Reading the interface of a minibinder against MTH_1187

The binder covers a patch of the archaeal UPF0045 protein MTH_1187 where a helix, several strands and their connecting loops meet, offering both hydrophobic side chains and exposed backbone.

Target sequence: MITAELTVIPLGTCSTSLSSYVAAAVEALKKLNVRYEISGMGTLLEAEDLDELMEAVKAAHEAVLQAGSDRVYTTLKIDDRRDADRGLRDKVESVKEKI

Starting binder, 78 residues: DFEFSEKEMEEMFAANGGGAAIAAMGAAYFEKNGTEQADPLFNYYFNHYKKYKGEEEAEYYRASMRAKFDEIKAVVQQ

Structure prediction before any mutation:
């Protein structure tokens, strides 16, 4: 299981509502099988593997370009826990208590 | 157009999350106005996020939101 924090920020925008660019990214994510949640940090993603994650990232990034942004700044933080299936099942409570 | 209405800010928070939303709104402002007013601008957007989500939620994310805002401030200047 892979979790990530995705931020897609349109730059170089003119006359178009900023919220329309963000909406385009969210709509692109809705068409895919990744899980996402809106949080105070940004958009949290959950994917089974890297290919699935990167497809979602590319789709969101390209959606903002297609909406009319001339420069898109995208950051992605990936937590790929291949060691976690054993530890994470034993420590689900600690994940829920994260600060 | 360097300010967002309260409705626009709420839409951004709902669609993009607080930190990403504040960074995006900050970027739009910085591209037009420069970065001189970054501190009061962050406080302005953060206070609206606090109204939207409540004080406990907002304070929990304050540091991460500030970090994103500072990052985009640097990026826009490049």
């Amino acid at each position: 299981m892979i979790t990530a924090e995705l931020t897609v920020i349109p730059l170089g925008t003119c006359s178009t509502s900023l919220s329309s660019y963000v909406a385009a990214a969210v709509e692109a994510l809705k068409k895919l099988n990744v899980r996402y949640e809106i949080s105070g940090m940004g958009t949290l993603l959950e994917a089974e593997d890297l290919d699935e994650l990167m497809e979602a990232v590319k789709a969101a990034h390209e959606a903002v370009l297609q909406a009319g942004s001339d420069r898109v700044y995208t950051t992605l933080k990936i937590d790929d826990r291949r060691d976690a299936d054993r530890g994470l099942r034993d420590k689900v409570e600690s994940v829920k208590e994260k600060i | 157009d360097f300010e967002f209405s309260e409705k626009e800010m709420e839409e951004m928070f709902a669609a993009n999350g607080g930190g990403a939303a504040i960074a995006a709104m900050g970027a739009a402002y910085f591209e037009k106005n420069g970065t001189e007013q970054a501190d009061p601008l962050f406080n302005y957007y953060f206070n609206h996020y606090k109204k939207y989500k409540g004080e406990e939620e907002a304070e929990y994310y304050r540091a991460s939101m500030r970090a994103k805002f500072d990052e985009i401030k640097a990026v826009v200047q490049q």

Nothing here is measured at the bench: structures and binding effects alike are computed. On the target, L18 and V22 lie in the helix, T7, I9, L11 and Y73 in strands, and G40 and M41 in a loop. Every swap is in the binder. Each mutant is built on and compared with the reference, the best design so far.

What does G19M do in helix 2, where the glycine makes a backbone hydrogen bond to target G40?

Result: Predicted binding is essentially unchanged, and the reference stays. Methionine keeps the bond and rests against target M41, with no evident benefit.

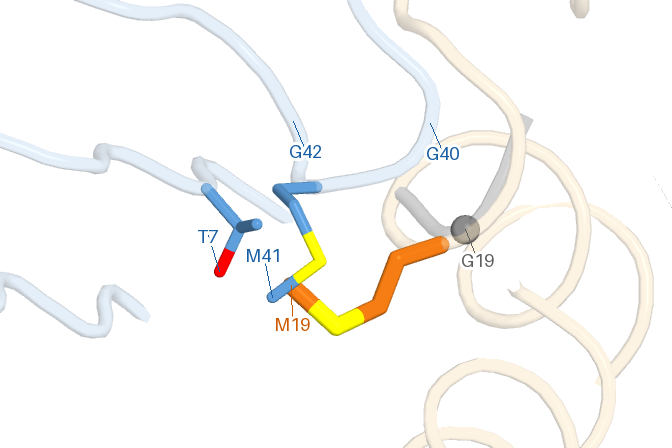
G19M near target T7, G40, M41 and G42, with the old side chain gray, the new one orange and target residues blue. Dashes in these pictures mark polar contacts in a single prediction; the discussion ignores those that don't recur across predictions.

What about M12K with G18A? In helix 1, M12 lies against target L18, S19 and V22, while loop residue G18 grazes target S39 and G40.

Result: The mutant is a poorer predicted binder. The alanine backbone bonds to target G40, but lysine retains only target L18. A charge may suit this hydrophobic patch badly, though either swap could be responsible.

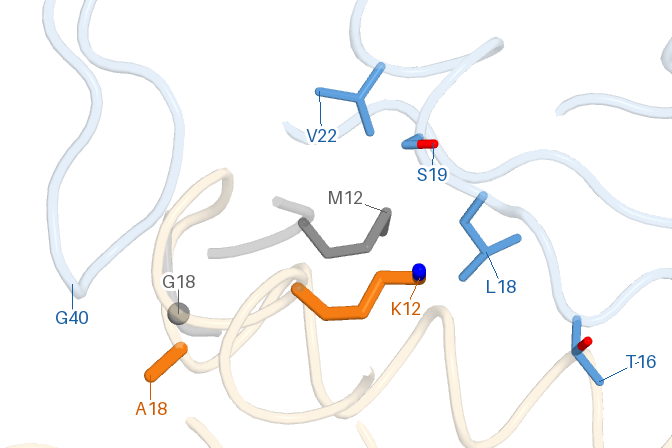
M12K and G18A near target L18, S19, V22 and G40.

How do A20L in helix 2 and S64M in helix 4 fare? Both old residues brush target M41, and the alanine also skims target T7 and G42.

Result: Predicted binding is greatly reduced, and no reliable bound arrangement emerges. One or both sites may lack room for a larger side chain.

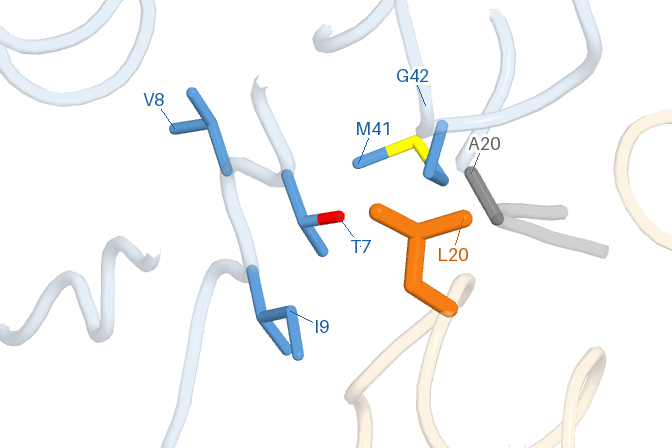
A20L near target T7, I9, M41 and G42.

What does M12L do, replacing the methionine that meets target L18, S19 and V22?

Result: This is a far better predicted binder and becomes the reference. Leucine sits against target L18 and V22, and being hydrophobic but less flexible than methionine, it may settle there at less cost. Binder K68 trades a salt bridge to target E5 for a hydrogen bond to target T75, but that also happens with G19M, without benefit.

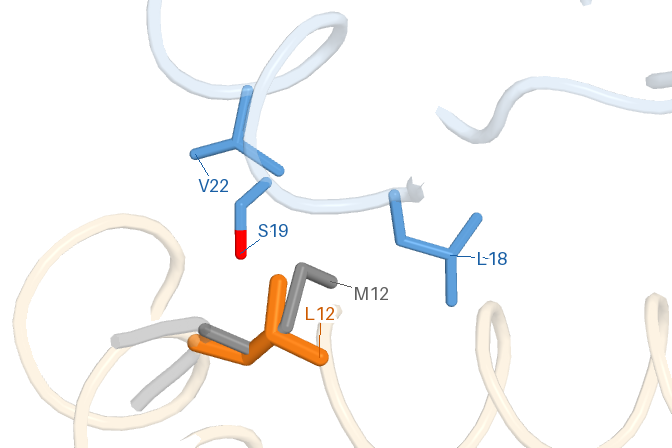
M12L near target L18, S19 and V22.

What follows from L12I with Q78Y? The leucine contacts target L18 and V22, and the terminal glutamine just reaches target R71.

Result: The pair is predicted to weaken binding sharply. Tyrosine stays peripheral, while isoleucine meets target L18 and S19 but loses target V22. Backbone bonds from binder G18 and A20 to target G40 and M41 also go. Isoleucine's branch near the backbone may fit poorly, though its effect is not isolated.

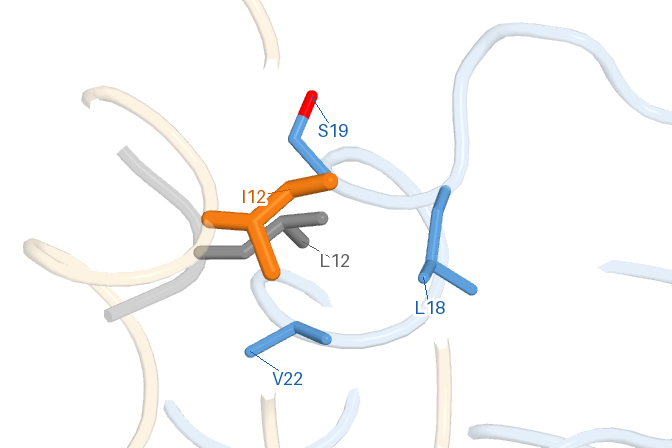
L12I near target L18, S19 and V22.

What if L12A shortens that same leucine while K7E reverses a helix 1 charge with no lasting target contact?

Result: The mutant underperforms badly in silico. Alanine only grazes target S19. Binder E11 bonds to target S19 and binder A15 meets target V22, but these apparently cannot replace leucine's packing.

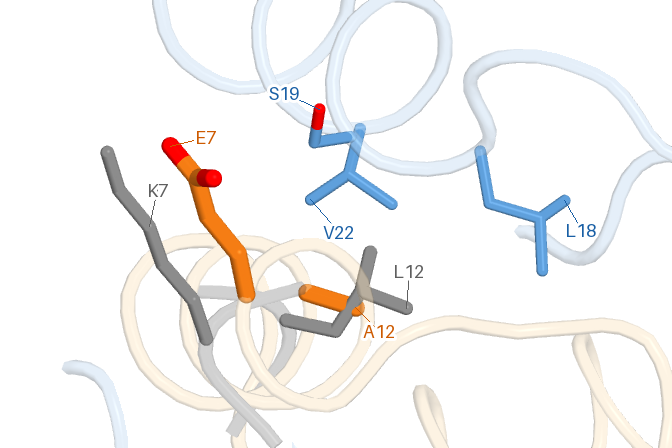
L12A and K7E with target L18, S19 and V22.

Does N43D matter, at a helix 3 site with no regular partner on the target?

Result: Predicted binding is about the same, and the swap is not kept. Aspartate finds no partner either, which probably explains the tolerance.

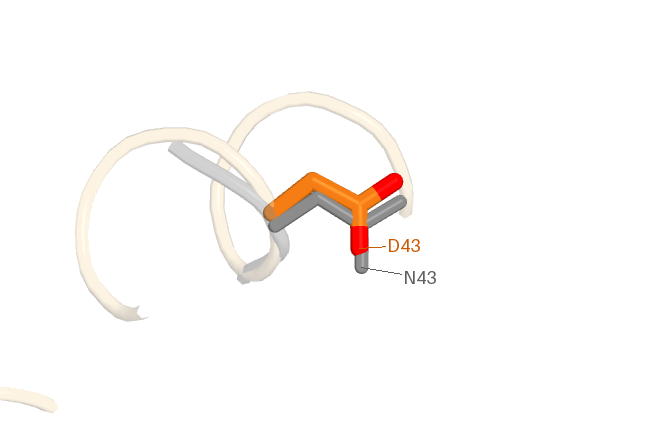
N43D, with no target residue close enough to draw.

How do E57I and V76D behave in helix 4? The glutamate lightly touches target G40, and the valine target L11 and R71.

Result: Predicted binding is much reduced. Isoleucine makes no stable contact, aspartate gains a backbone hydrogen bond with target R71, and binder K68 loses its bond to target T7. Charge near target L11 may be costly, but the swaps cannot be separated.

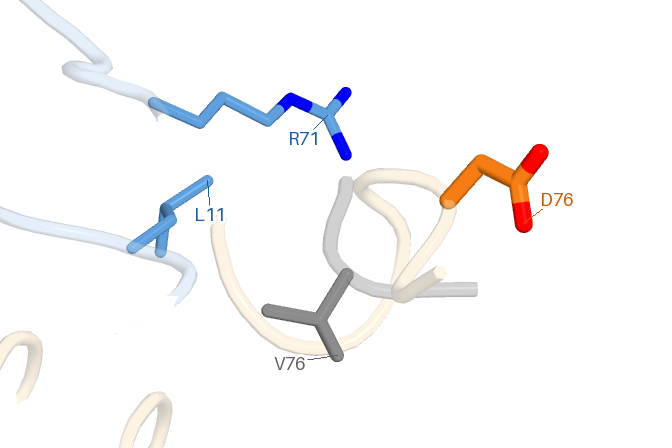
V76D near target L11 and R71.

What about M25F in helix 2 with Y49E in helix 3? The methionine leans on target L18, and the tyrosine skims target G40.

Result: This is a far poorer predicted binder. Phenylalanine hardly reaches target L18, glutamate has no steady partner, and binder G18 and A20 lose their backbone bonds to the target loop. The rigid ring may displace helix 2, though Y49E could contribute.

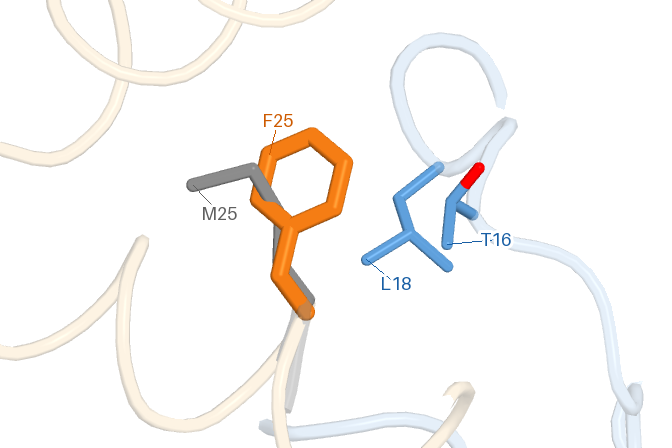
M25F near target T16 and L18.

What does L12A do alone, trimming the side chain that meets target L18 and V22?

Result: It is predicted to weaken binding greatly, even without K7E. Alanine holds no contact, and although binder A15 meets target V22, the backbone bonds from binder G18 and A20 disappear. Leucine's bulk seems to help seat the neighboring interface too.

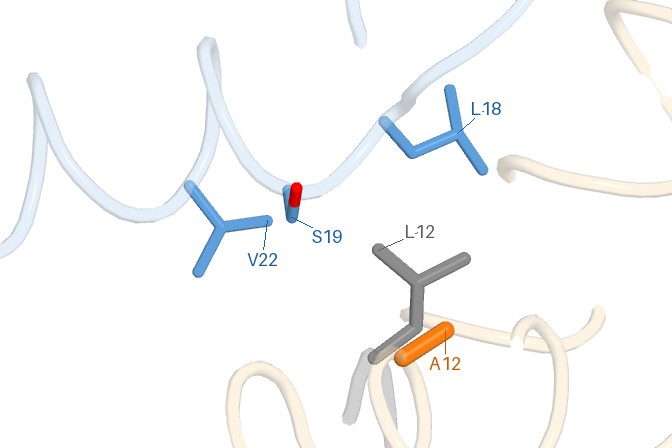
L12A near target L18, S19 and V22.

How do Y60M and Y61H fare in helix 4? Y60 has no consistent target contact, whereas Y61 covers target G40 and M41.

Result: The mutant underperforms in silico. Methionine remains unengaged and histidine only brushes those loop residues, suggesting that the smaller, more polar ring covers them less well. Y60M may also play a part.

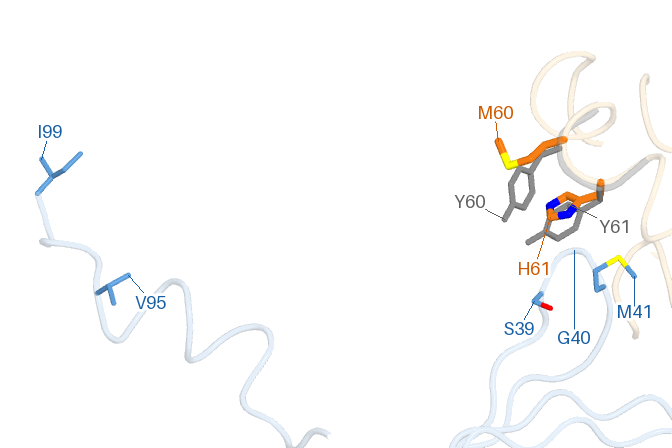
Y61H and Y60M with target S39, G40, M41, V95 and I99.

And Y61F, which removes only the hydroxyl from the ring lying over target G40 and M41?

Result: Predicted binding is sharply reduced. Phenylalanine keeps both contacts, while binder K68 loses its bond to target T75. The hydroxyl appears to matter, but the contacts do not show why.

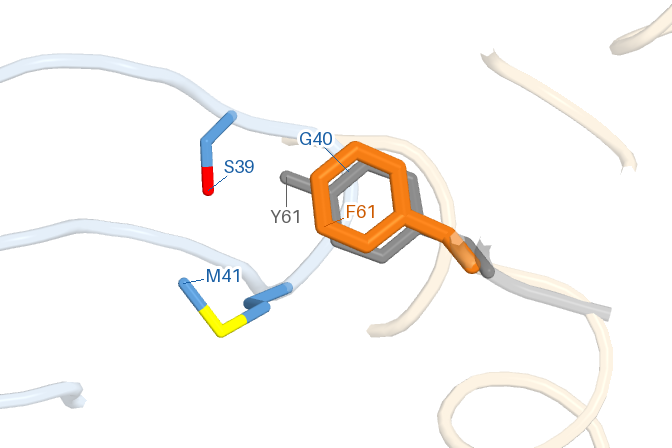
Y61F near target S39, G40 and M41.

What comes of E8D with G19Y? In helix 1, E8 has no regular target partner, while G19 bonds to the backbone of target G40.

Result: The mutant is a much poorer predicted binder. Tyrosine reaches target T7, M41 and G42 and hydrogen-bonds to target K77, yet binder positions 18 to 20 lose their backbone bonds to the loop. Since methionine is tolerated here, the bulky ring may be the problem, though E8D is not tested alone.

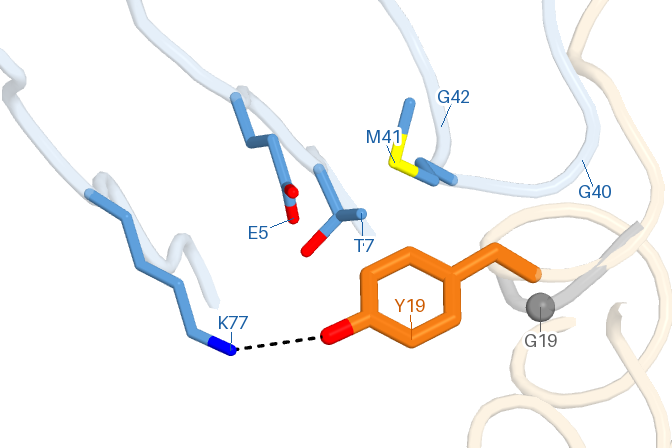
G19Y near target T7, G40, M41, G42 and K77.

What do the loop swaps F4L and G17A do? The phenylalanine rests on target L18, and the glycine lightly skirts target residues I38 to G42.

Result: They underperform heavily in silico, with no dependable placement on the target. Lost aromatic packing or crowding at the glycine could explain it.

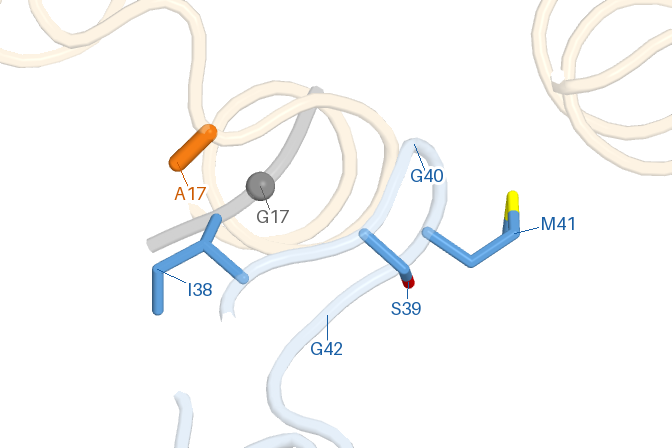
G17A laid onto the reference's pose, near target I38 to G42.

How does A15E fare in helix 1, where the alanine lightly touches target V22, V26 and I38?

Result: The swap is predicted to weaken binding substantially. Glutamate additionally grazes target S19 and A23 but forms no salt bridge, probably leaving its charge stranded on a hydrophobic surface.

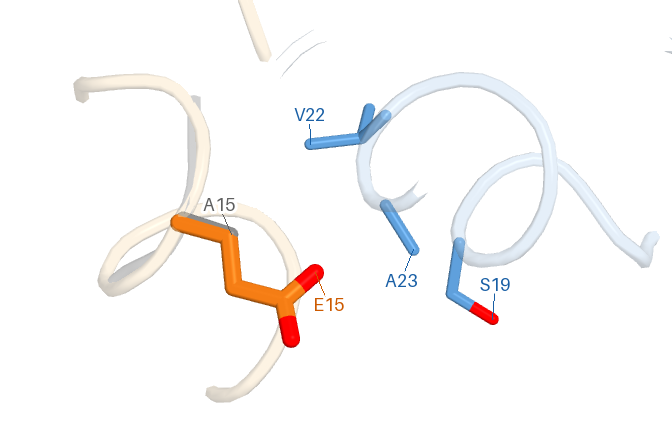
A15E near target S19, V22 and A23.

What about F4V with E57Y, replacing the ring on target L18 and the glutamate that skims target G40?

Result: Predicted binding is greatly reduced, and the complex has no trustworthy arrangement. Both mutants lacking binder F4 behave this way, hinting that its ring matters, but each carries another swap.

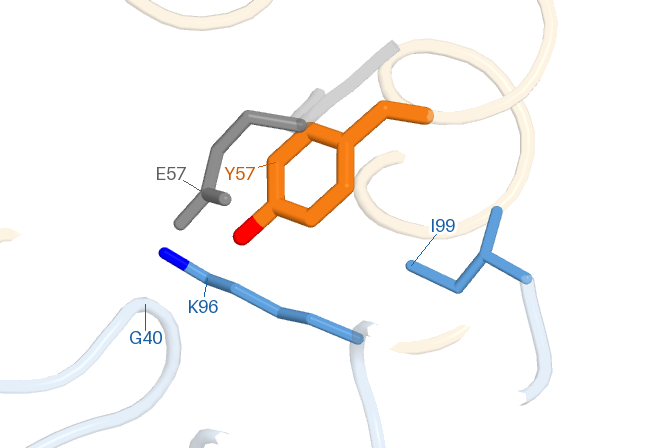
E57Y laid onto the reference's pose, near target G40, K96 and I99.

What do M9I and N16M do in helix 1? M9 has no lasting target contact, and N16 lies against target V22.

Result: The mutant outperforms the reference in silico and replaces it. Isoleucine stays unengaged, the new methionine meets target V22, and binder K68 gains packing against target M41. A hydrophobic side chain plausibly suits valine better than an amide does, but neither swap can take sole credit.

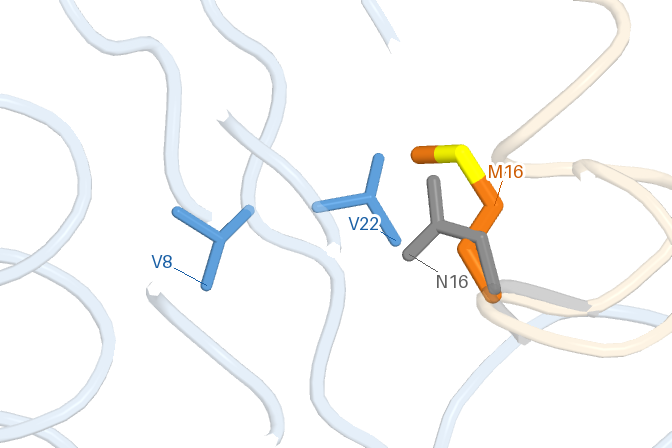
N16M near target V8 and V22.

The best design overall carries M9I, M12L and N16M. It is a far better predicted binder than the start, with a confidently modelled interface.

Final sequence: DFEFSEKEIEELFAAMGGGAAIAAMGAAYFEKNGTEQADPLFNYYFNHYKKYKGEEEAEYYRASMRAKFDEIKAVVQQ

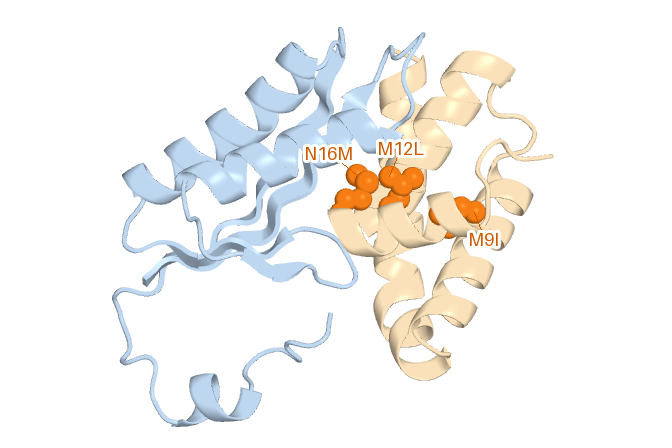
The final complex, with the target pale blue, the binder pale orange and side chains that differ from the start as orange spheres.

Against this target, the predictions favor well-fitted hydrophobic cover for target L18 and V22. Leucine at binder position 12 has the clearest support, while the case for binder F4, M16 and M25 rests on paired swaps. At the target's G40 and M41 loop, they favor small residues at binder positions 17 to 20, allowing backbone hydrogen bonds, and tyrosine at binder position 61.

Along the strands, binder K68 bonds to target T7 and T75, binder E31 meets target L11, and binder E71, I72 and V75 gather around target Y73, although no swap tests these positions. The predictions argue against shrinking binder L12, putting glutamate at position 15 or removing the hydroxyl of Y61, and, less certainly, against bulky swaps that gain side-chain contacts at the expense of backbone bonds to the target loop.